Student: The target is a MarR-family DNA-binding transcriptional regulator from Micropruina. Its sequence: MSIDENFHSPVRFAIMASLVSVDKAEFAFVRDAIEVSDSVLSKQATALEAVGYLQIIKGHVGRRPRTWFALTPQGRAAFAAHLEALRSLAEAAAHYAAGPS

The starting design is an 80-residue minibinder: MKKRKKRERKRERKRLRKELRRLLRLAWRDLRGFYELRREFTEGNGKDPKEYPKELAEILTRMLAFAEEFMELFEKLFKQ

Predicted complex (target, then binder):
């Protein structure tokens, strides 16, 4: 089983899980959905950007600064592979627990 | 009619946010349980994944179900 240490953090896992279903999402929307502080979200998003899984997009709406997050193609692939590895392990363990017929 | 629909959507968004919080908390609990179980195996405490397949399967199955539901609800909330 291939385990990516970048997903061992519950906050990082929640960020990835939030963004996998959308093209991009605003900082505040993600913050409120996963119930973390601005500083926690910013630090964890920066860590995911550093490993190439997330893109931090800065811009403005009118004169107000806005920040968005989007998963990179690499990040999407890494998260999908992680979920598939966990799913395969769960299925193997369930099959073993039920006993082969 | 439009004001009634708007209030119903506001109630639905509030309900979805409460459910997202619940799913996140449960997913974190199961994720921690998985890493603790994995650590017991890797540290050589005499535990072998083959000896505890039921516990491992239950933890992972619940965690994945919570995560999948979280992803579905997040998308639903995002699109409102």
């Amino acid at each position: 089983m291939s385990i990516d240490e970048n997903f061992h953090s519950p906050v990082r896992f929640a960020i990835m899980a939030s963004l996998v279903s959308v093209d991009k999402a605003e900082f505040a929307f993600v913050r409120d959905a996963i119930e973390v502080s601005d500083s926690v979200l910013s630090k964890q998003a920066t860590a995911l950007e550093a490993v190439g899984y997330l893109q931090i997009i800065k811009g403005h709406v009118g004169r107000r600064p806005r920040t968005w997050f989007a998963l990179t193609p690499q990040g999407r692939a890494a998260f999908a592979a992680h979920l598939e590895a966990l799913r395969s392990l769960a299925e193997a363990a369930a099959h073993y627990a039920a006993g082969p017929s | 009619m439009k004001k009634r629909k708007k209030r119903e959507r506001k109630r639905e968004r509030k309900r979805l946010r409460k459910e997202l919080r619940r799913l996140l908390r449960l997913a974190w609990r199961d994720l921690r349980g998985f890493y603790e179980l994995r650590r017991e195996f890797t540290e050589g405490n005499g535990k072998d994944p083959k000896e505890y397949p039921k516990e491992l399967a239950e933890i992972l199955t619940r965690m994945l179900a919570f995560a999948e539901e979280f992803m579905e609800l997040f998308e639903k909330l995002f699109k409102q």

What is the site like?

Tutor: It is mostly helical and largely nonpolar. The binder's first helix lies against target H8, P10 and I34, while its second runs from target A93 and L89, past F13 and A17, to V22 and F29. All structures and effects on binding here are computed estimates, with no experiment behind them. Each design is compared with the template, meaning the best design so far.

Student: What does F74V do to the binder?

Tutor: It ranks lower, so the starting design remains the template. F74, late in the second helix, touches target S18, V22, F29 and A33, whereas valine reaches only S18 and F29. Binder L60 and F70 pick up contacts, but apparently not enough to make up for the ring in this design.

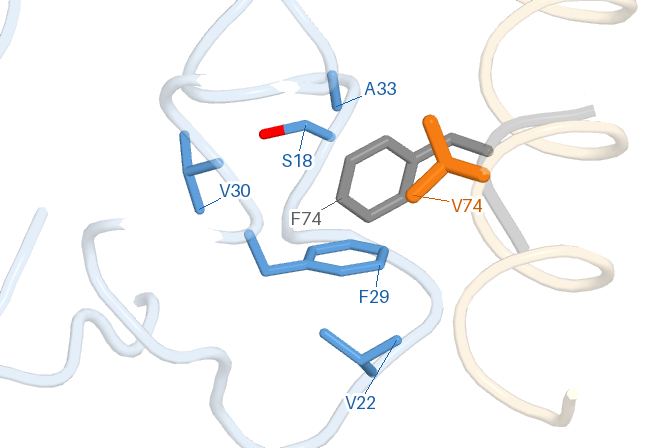
F74V near target S18, V22, F29 and A33, with the old side chain gray, the new one orange and target residues blue. These views use one predicted model apiece and draw its polar contacts as dashes; only those that persist from model to model count as bonds in the text.

Student: What about P53A, F74P and L77Y together?

Tutor: They are expected to hurt. Alanine at 53 loses target A97, proline at 74 keeps only target S18, and tyrosine at 77 has no stable hold on target F29. Binder L24 also leaves target I34. Proline may distort the helix, though its share of the loss can't be separated.

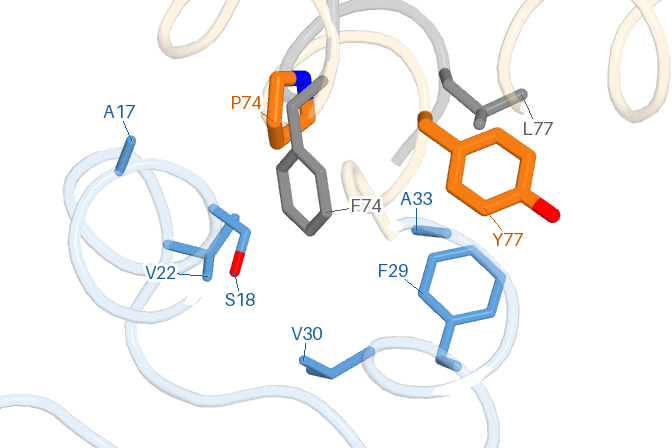
F74P and L77Y beside target S18, V22, F29 and A33.

Student: And W28F, L64H and E75Q?

Tutor: That design is inferior by the score. Position 28 loses target V11, position 64 loses target L86, and binder L56 parts from target L89. Q75 adds a hydrogen bond to the backbone of target S21, but the lost nonpolar packing probably matters more.

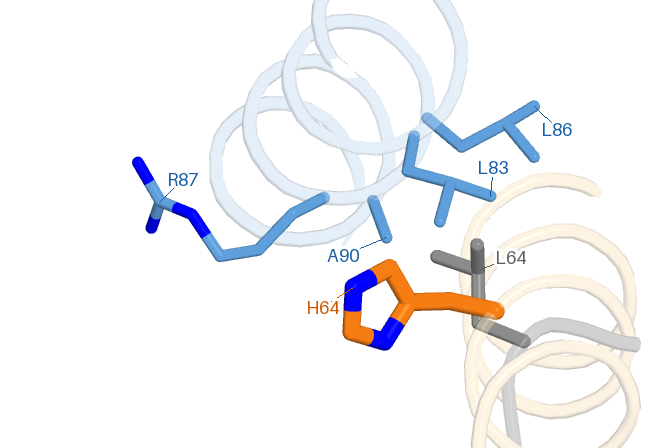
L64H among target L83, L86, R87 and A90.

Student: How do A57V, M71F and L77Y fare?

Tutor: They rank far lower, and the binder can no longer be placed reliably. In the template, A57 sits against target A93 and A94, M71 against target A17 and V20, and L77 against target F29. Every replacement is bulkier, so crowding is plausible.

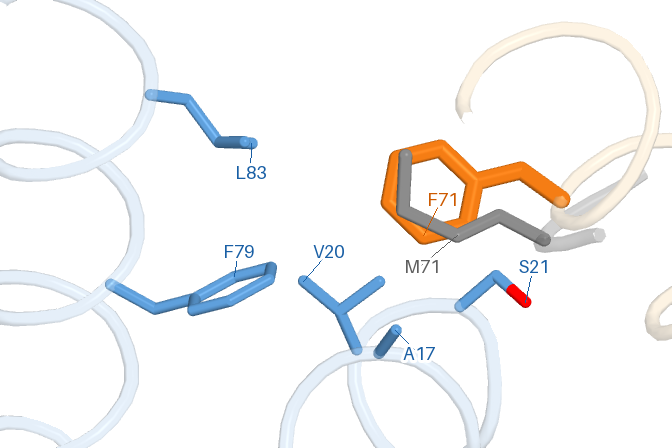
M71F near target A17, V20, F79 and L83.

Student: Does the charge reversal K50E matter?

Tutor: The ranking hardly moves, and the template keeps lysine. Neither side chain at this second-helix position makes lasting contact with the target, which fits that result.

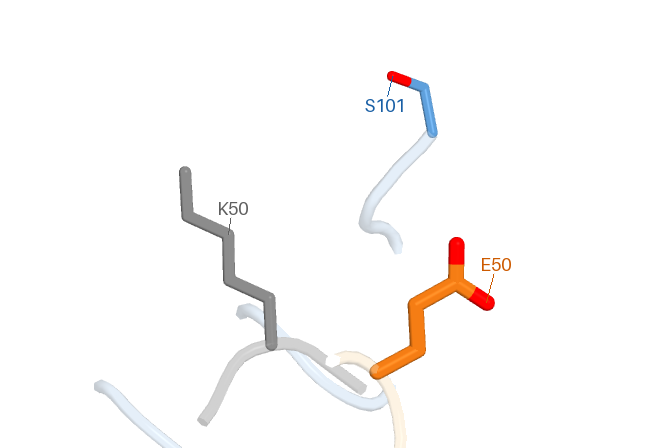
K50E and target S101, with the old binder overlaid on the new pose.

Student: What happens with F78R?

Tutor: It is expected to hurt badly. F78, near the binder's end, rests on target V22, K24, A25 and F29, and with arginine no dependable arrangement emerges. A positive charge probably suits neither the nonpolar surface nor the target's nearby lysine.

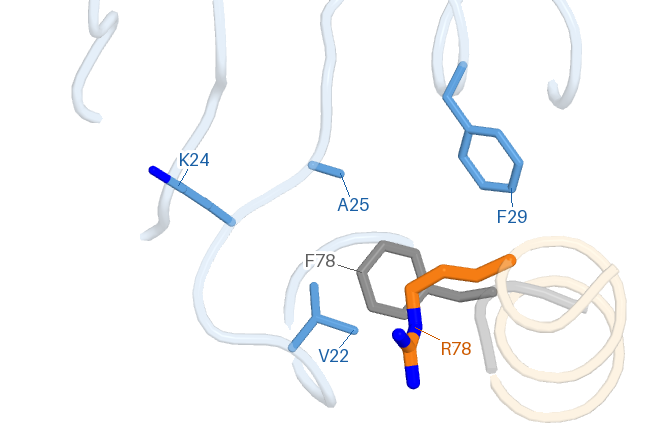
F78R beside target V22, K24, A25 and F29.

Student: And W28M, in the first helix?

Tutor: This ranks higher and becomes the template. Tryptophan touches target P10 and V11, while methionine touches P10 and F13. A flexible nonpolar chain may follow this surface better than a large, rigid ring.

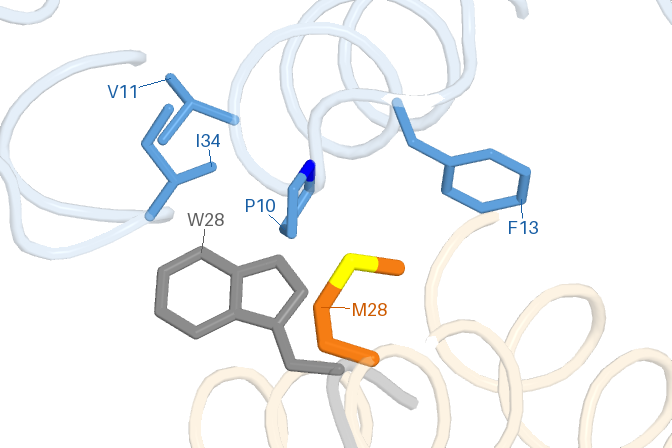
W28M with target P10, V11, F13 and I34.

Student: What does F74N do from there?

Tutor: The design is far inferior by the score, with no trustworthy placement on the target. A small polar amide replaces the ring that covers target S18, V22, F29 and A33. Asparagine likely finds too few hydrogen-bond partners there to repay the cost of leaving water.

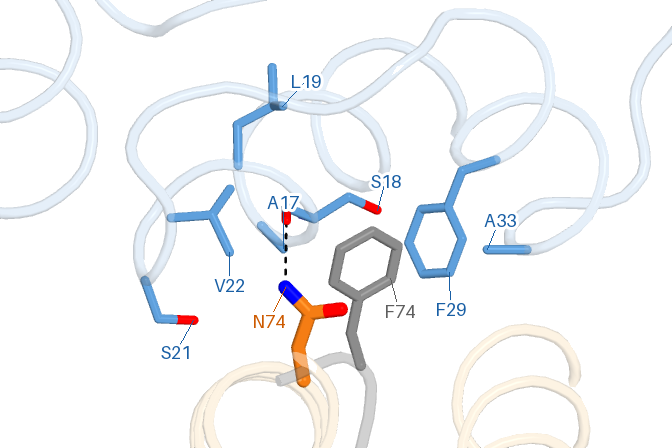
F74N near target S18, V22, F29 and A33.

Student: How about Y35R, F70E and M71K?

Tutor: They rank much lower, leaving the binding geometry unresolved. In the template, Y35 meets target H8, F70 covers target A17 and S18, and M71 lies on target A17, V20 and L83. Burying charges at 70 and 71 is probably costly, although no edit is isolated.

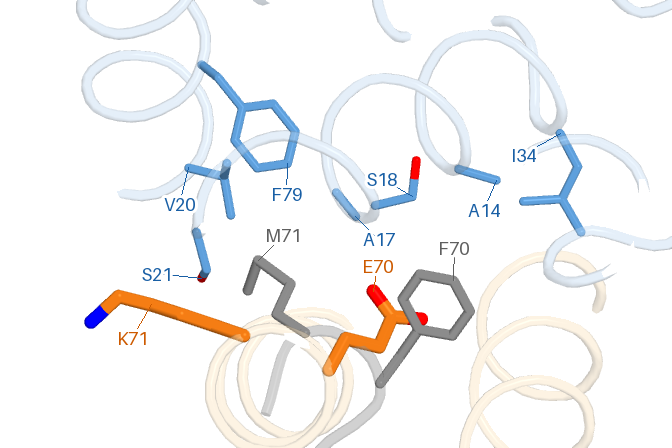
M71K and F70E around target A17, S18 and V20.

Student: And F34Y, A67S and F70H?

Tutor: These are expected to hurt greatly, and the complex is too uncertain to show new contacts. Binder F34 ordinarily touches target L86 and L89, A67 touches target F13, and F70 touches target A17 and S18. Each edit adds polarity to a mostly nonpolar interface, which may explain their joint effect.

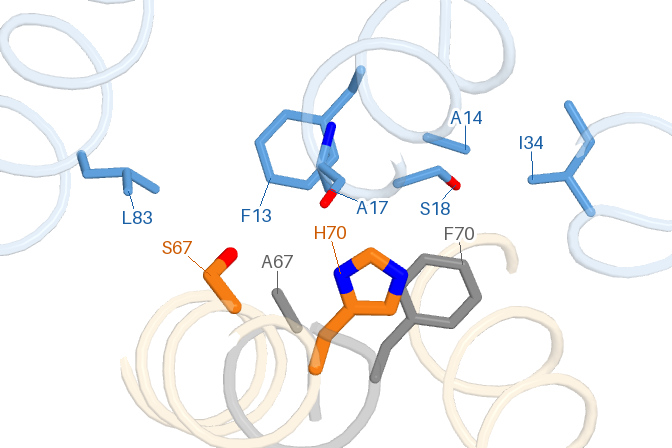
F70H and A67S by target F13, A17 and S18.

Student: What about Y35N alone?

Tutor: It ranks about level and is not kept. Tyrosine's packing against target H8 gives way to hydrogen bonds with that residue, including its backbone. Nearby, binder M28 trades target F13 for V11, and binder L31 and R32 gain target P10. The exchanges seem to cancel out.

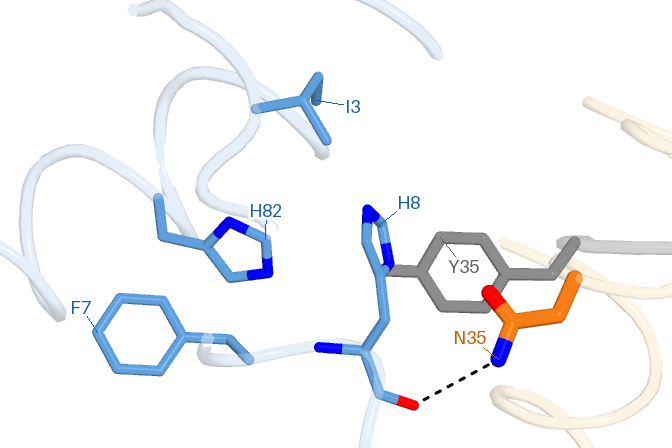
Y35N near target I3, F7, H8 and H82.

Student: What does F74V do on the template carrying M28?

Tutor: Here it is superior by the score, and it is carried forward. Valine keeps only target F29, but binder R17 and L20 now reach that ring too, and binder R21 meets target D32. The salt bridge from R21 to target E35 goes, as do the contacts of M28 with target F13 and F78 with target K24.

The smaller residue may let the first helix settle closer to F29. Only W28M distinguishes this from the earlier F74V design, so the edit's predicted value depends on a residue in the other helix.

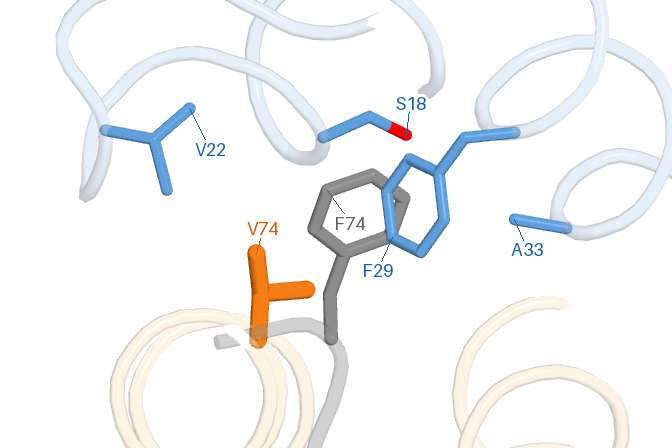
F74V beside target S18, V22, F29 and A33.

Student: And F78H?

Tutor: Little change is expected, so the template keeps F78. Histidine holds target V22 and F29 but loses A25. Binder R17, M28 and E75 also lose target F29, I34 and S21, respectively. A flat ring may preserve enough packing at 78, in contrast to arginine.

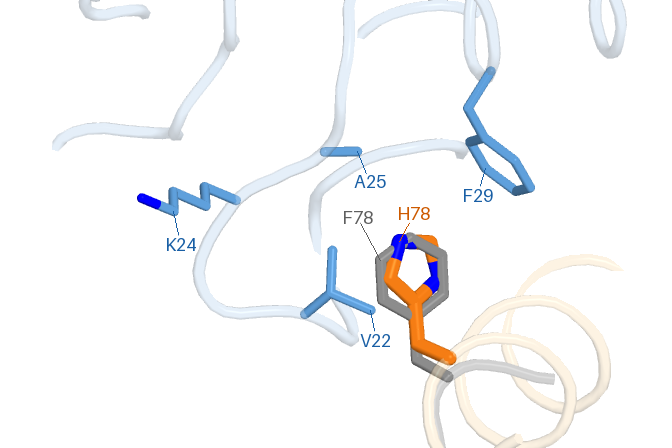
F78H with target V22, K24, A25 and F29.

Student: How does L56G turn out?

Tutor: It ranks far lower, and the binder's position becomes uncertain. L56, early in the second helix, lies against target L89 and A93. Glycine removes that side chain and tends to loosen helices, and either effect could contribute.

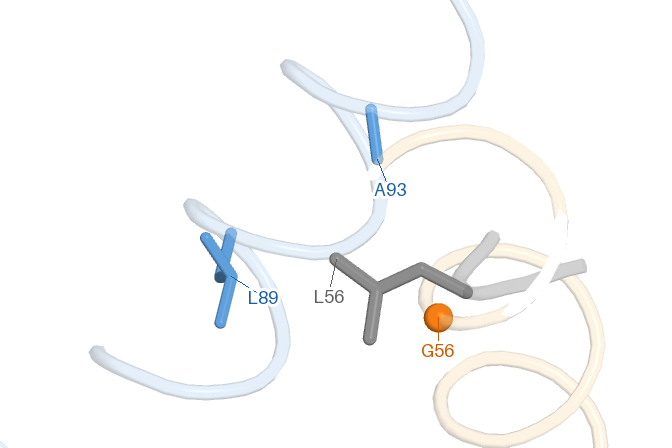
L56G opposite target L89 and A93.

Student: What about Y35N, R38L and L77Y together?

Tutor: They are expected to help, and all three enter the template. N35 hydrogen-bonds to the backbone of target H8. R38 only grazes target I3 and H8, and its leucine replacement has no persistent contact. Y77 lies on target F29, as leucine does. Binder R17 loses target F29, and E75 loosens from target S21.

These contacts don't clearly explain the gain. Y35N alone is neutral on an earlier template, and the other two never appear alone, so no single edit gets the credit.

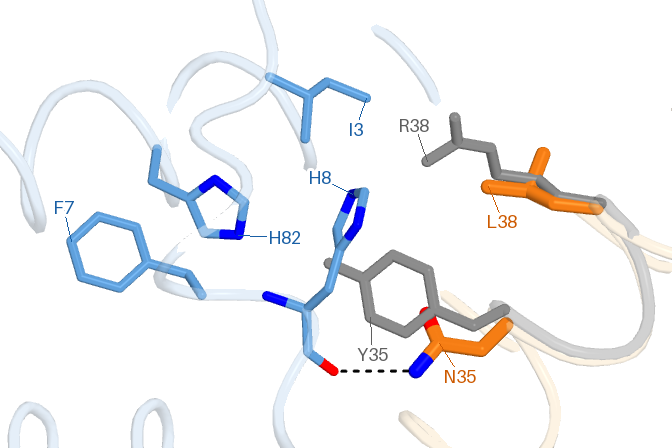
Y35N and R38L near target I3, F7, H8 and H82.

Student: What does L31R do?

Tutor: By the score it is far inferior, and no credible bound arrangement remains. L31, in the first helix, nestles against target P10 and F13. Those side chains offer nothing to balance a charge, so arginine is probably hard to bury there.

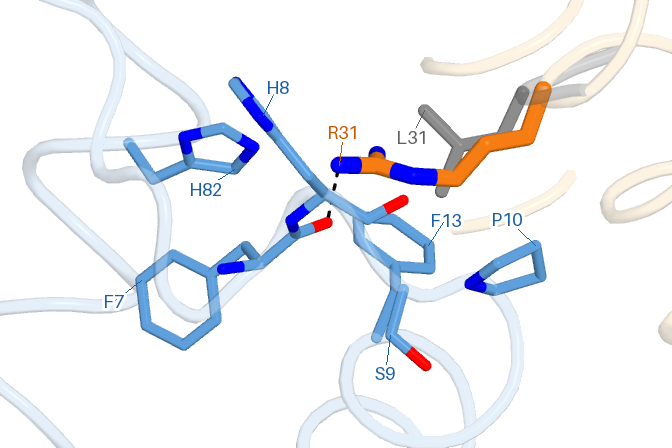
L31R among target H8, S9, P10 and F13.

Student: And E75A?

Tutor: It ranks about the same, leaving the template unchanged. Glutamate only brushes the target loop at S21 and V22, and alanine just brushes S21, so there seems little to lose.

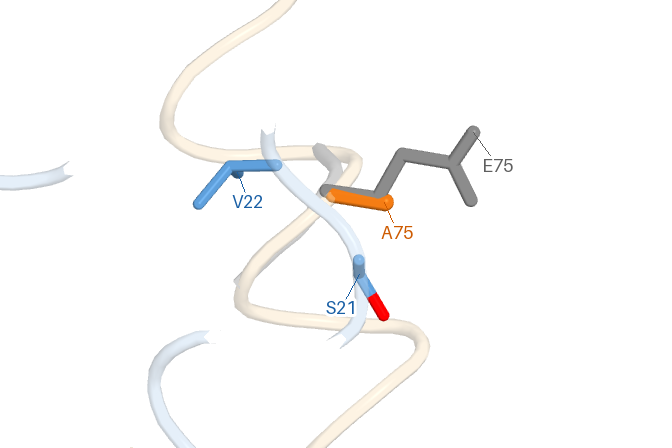
E75A next to target S21 and V22.

Student: Which design comes out best overall?

Tutor: The one carrying W28M, Y35N, R38L, F74V and L77Y, which ranks far higher than the start and has a confidently predicted interface. Its sequence: MKKRKKRERKRERKRLRKELRRLLRLAMRDLRGFNELLREFTEGNGKDPKEYPKELAEILTRMLAFAEEFMELVEKYFKQ

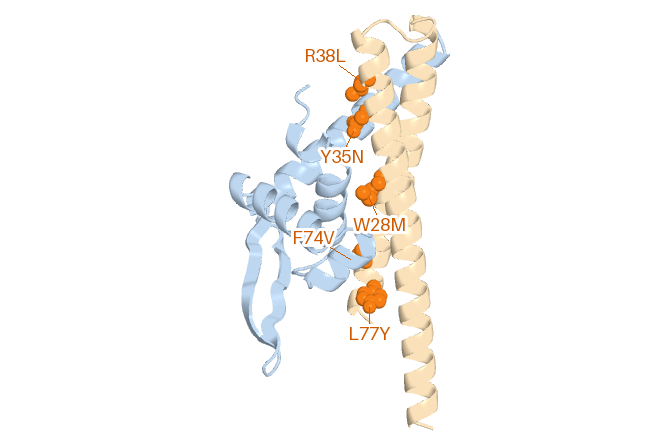
The final complex, with the target pale blue, the binder pale orange and side chains that differ from the start as orange spheres.

Student: So what does this target want from a binder?

Tutor: The predictions favor a nonpolar face spanning both helices. On the first, flexible M28 covers target P10, V11, A14 and I34, L31 meets target P10 and F13, and F34 meets target L86 and L89. On the second, P53, L56, A57, L60 and L64 follow the target helix from L86 to A97, small A67 faces target F13, and F70 and M71 cover target A17. Target F29 is surrounded by binder L20, V74, Y77 and a ring at 78. Position 74 favors a nonpolar side chain whose best size depends on the rest of the binder.

Polar contacts complete the modeled interface: binder N35 bonds to the backbone of target H8, and binder R25 and E68 form salt bridges with target E35 and R87. Binder positions 50 and 75 tolerate the edits tried.

The predictions disfavor arginine at 31 or 78, asparagine at 74 and glycine at 56. With less certainty, since those edits come in groups, they also argue against proline at 74, extra bulk at 57 and 71, and polar or charged side chains at 64, 67, 70 and 71.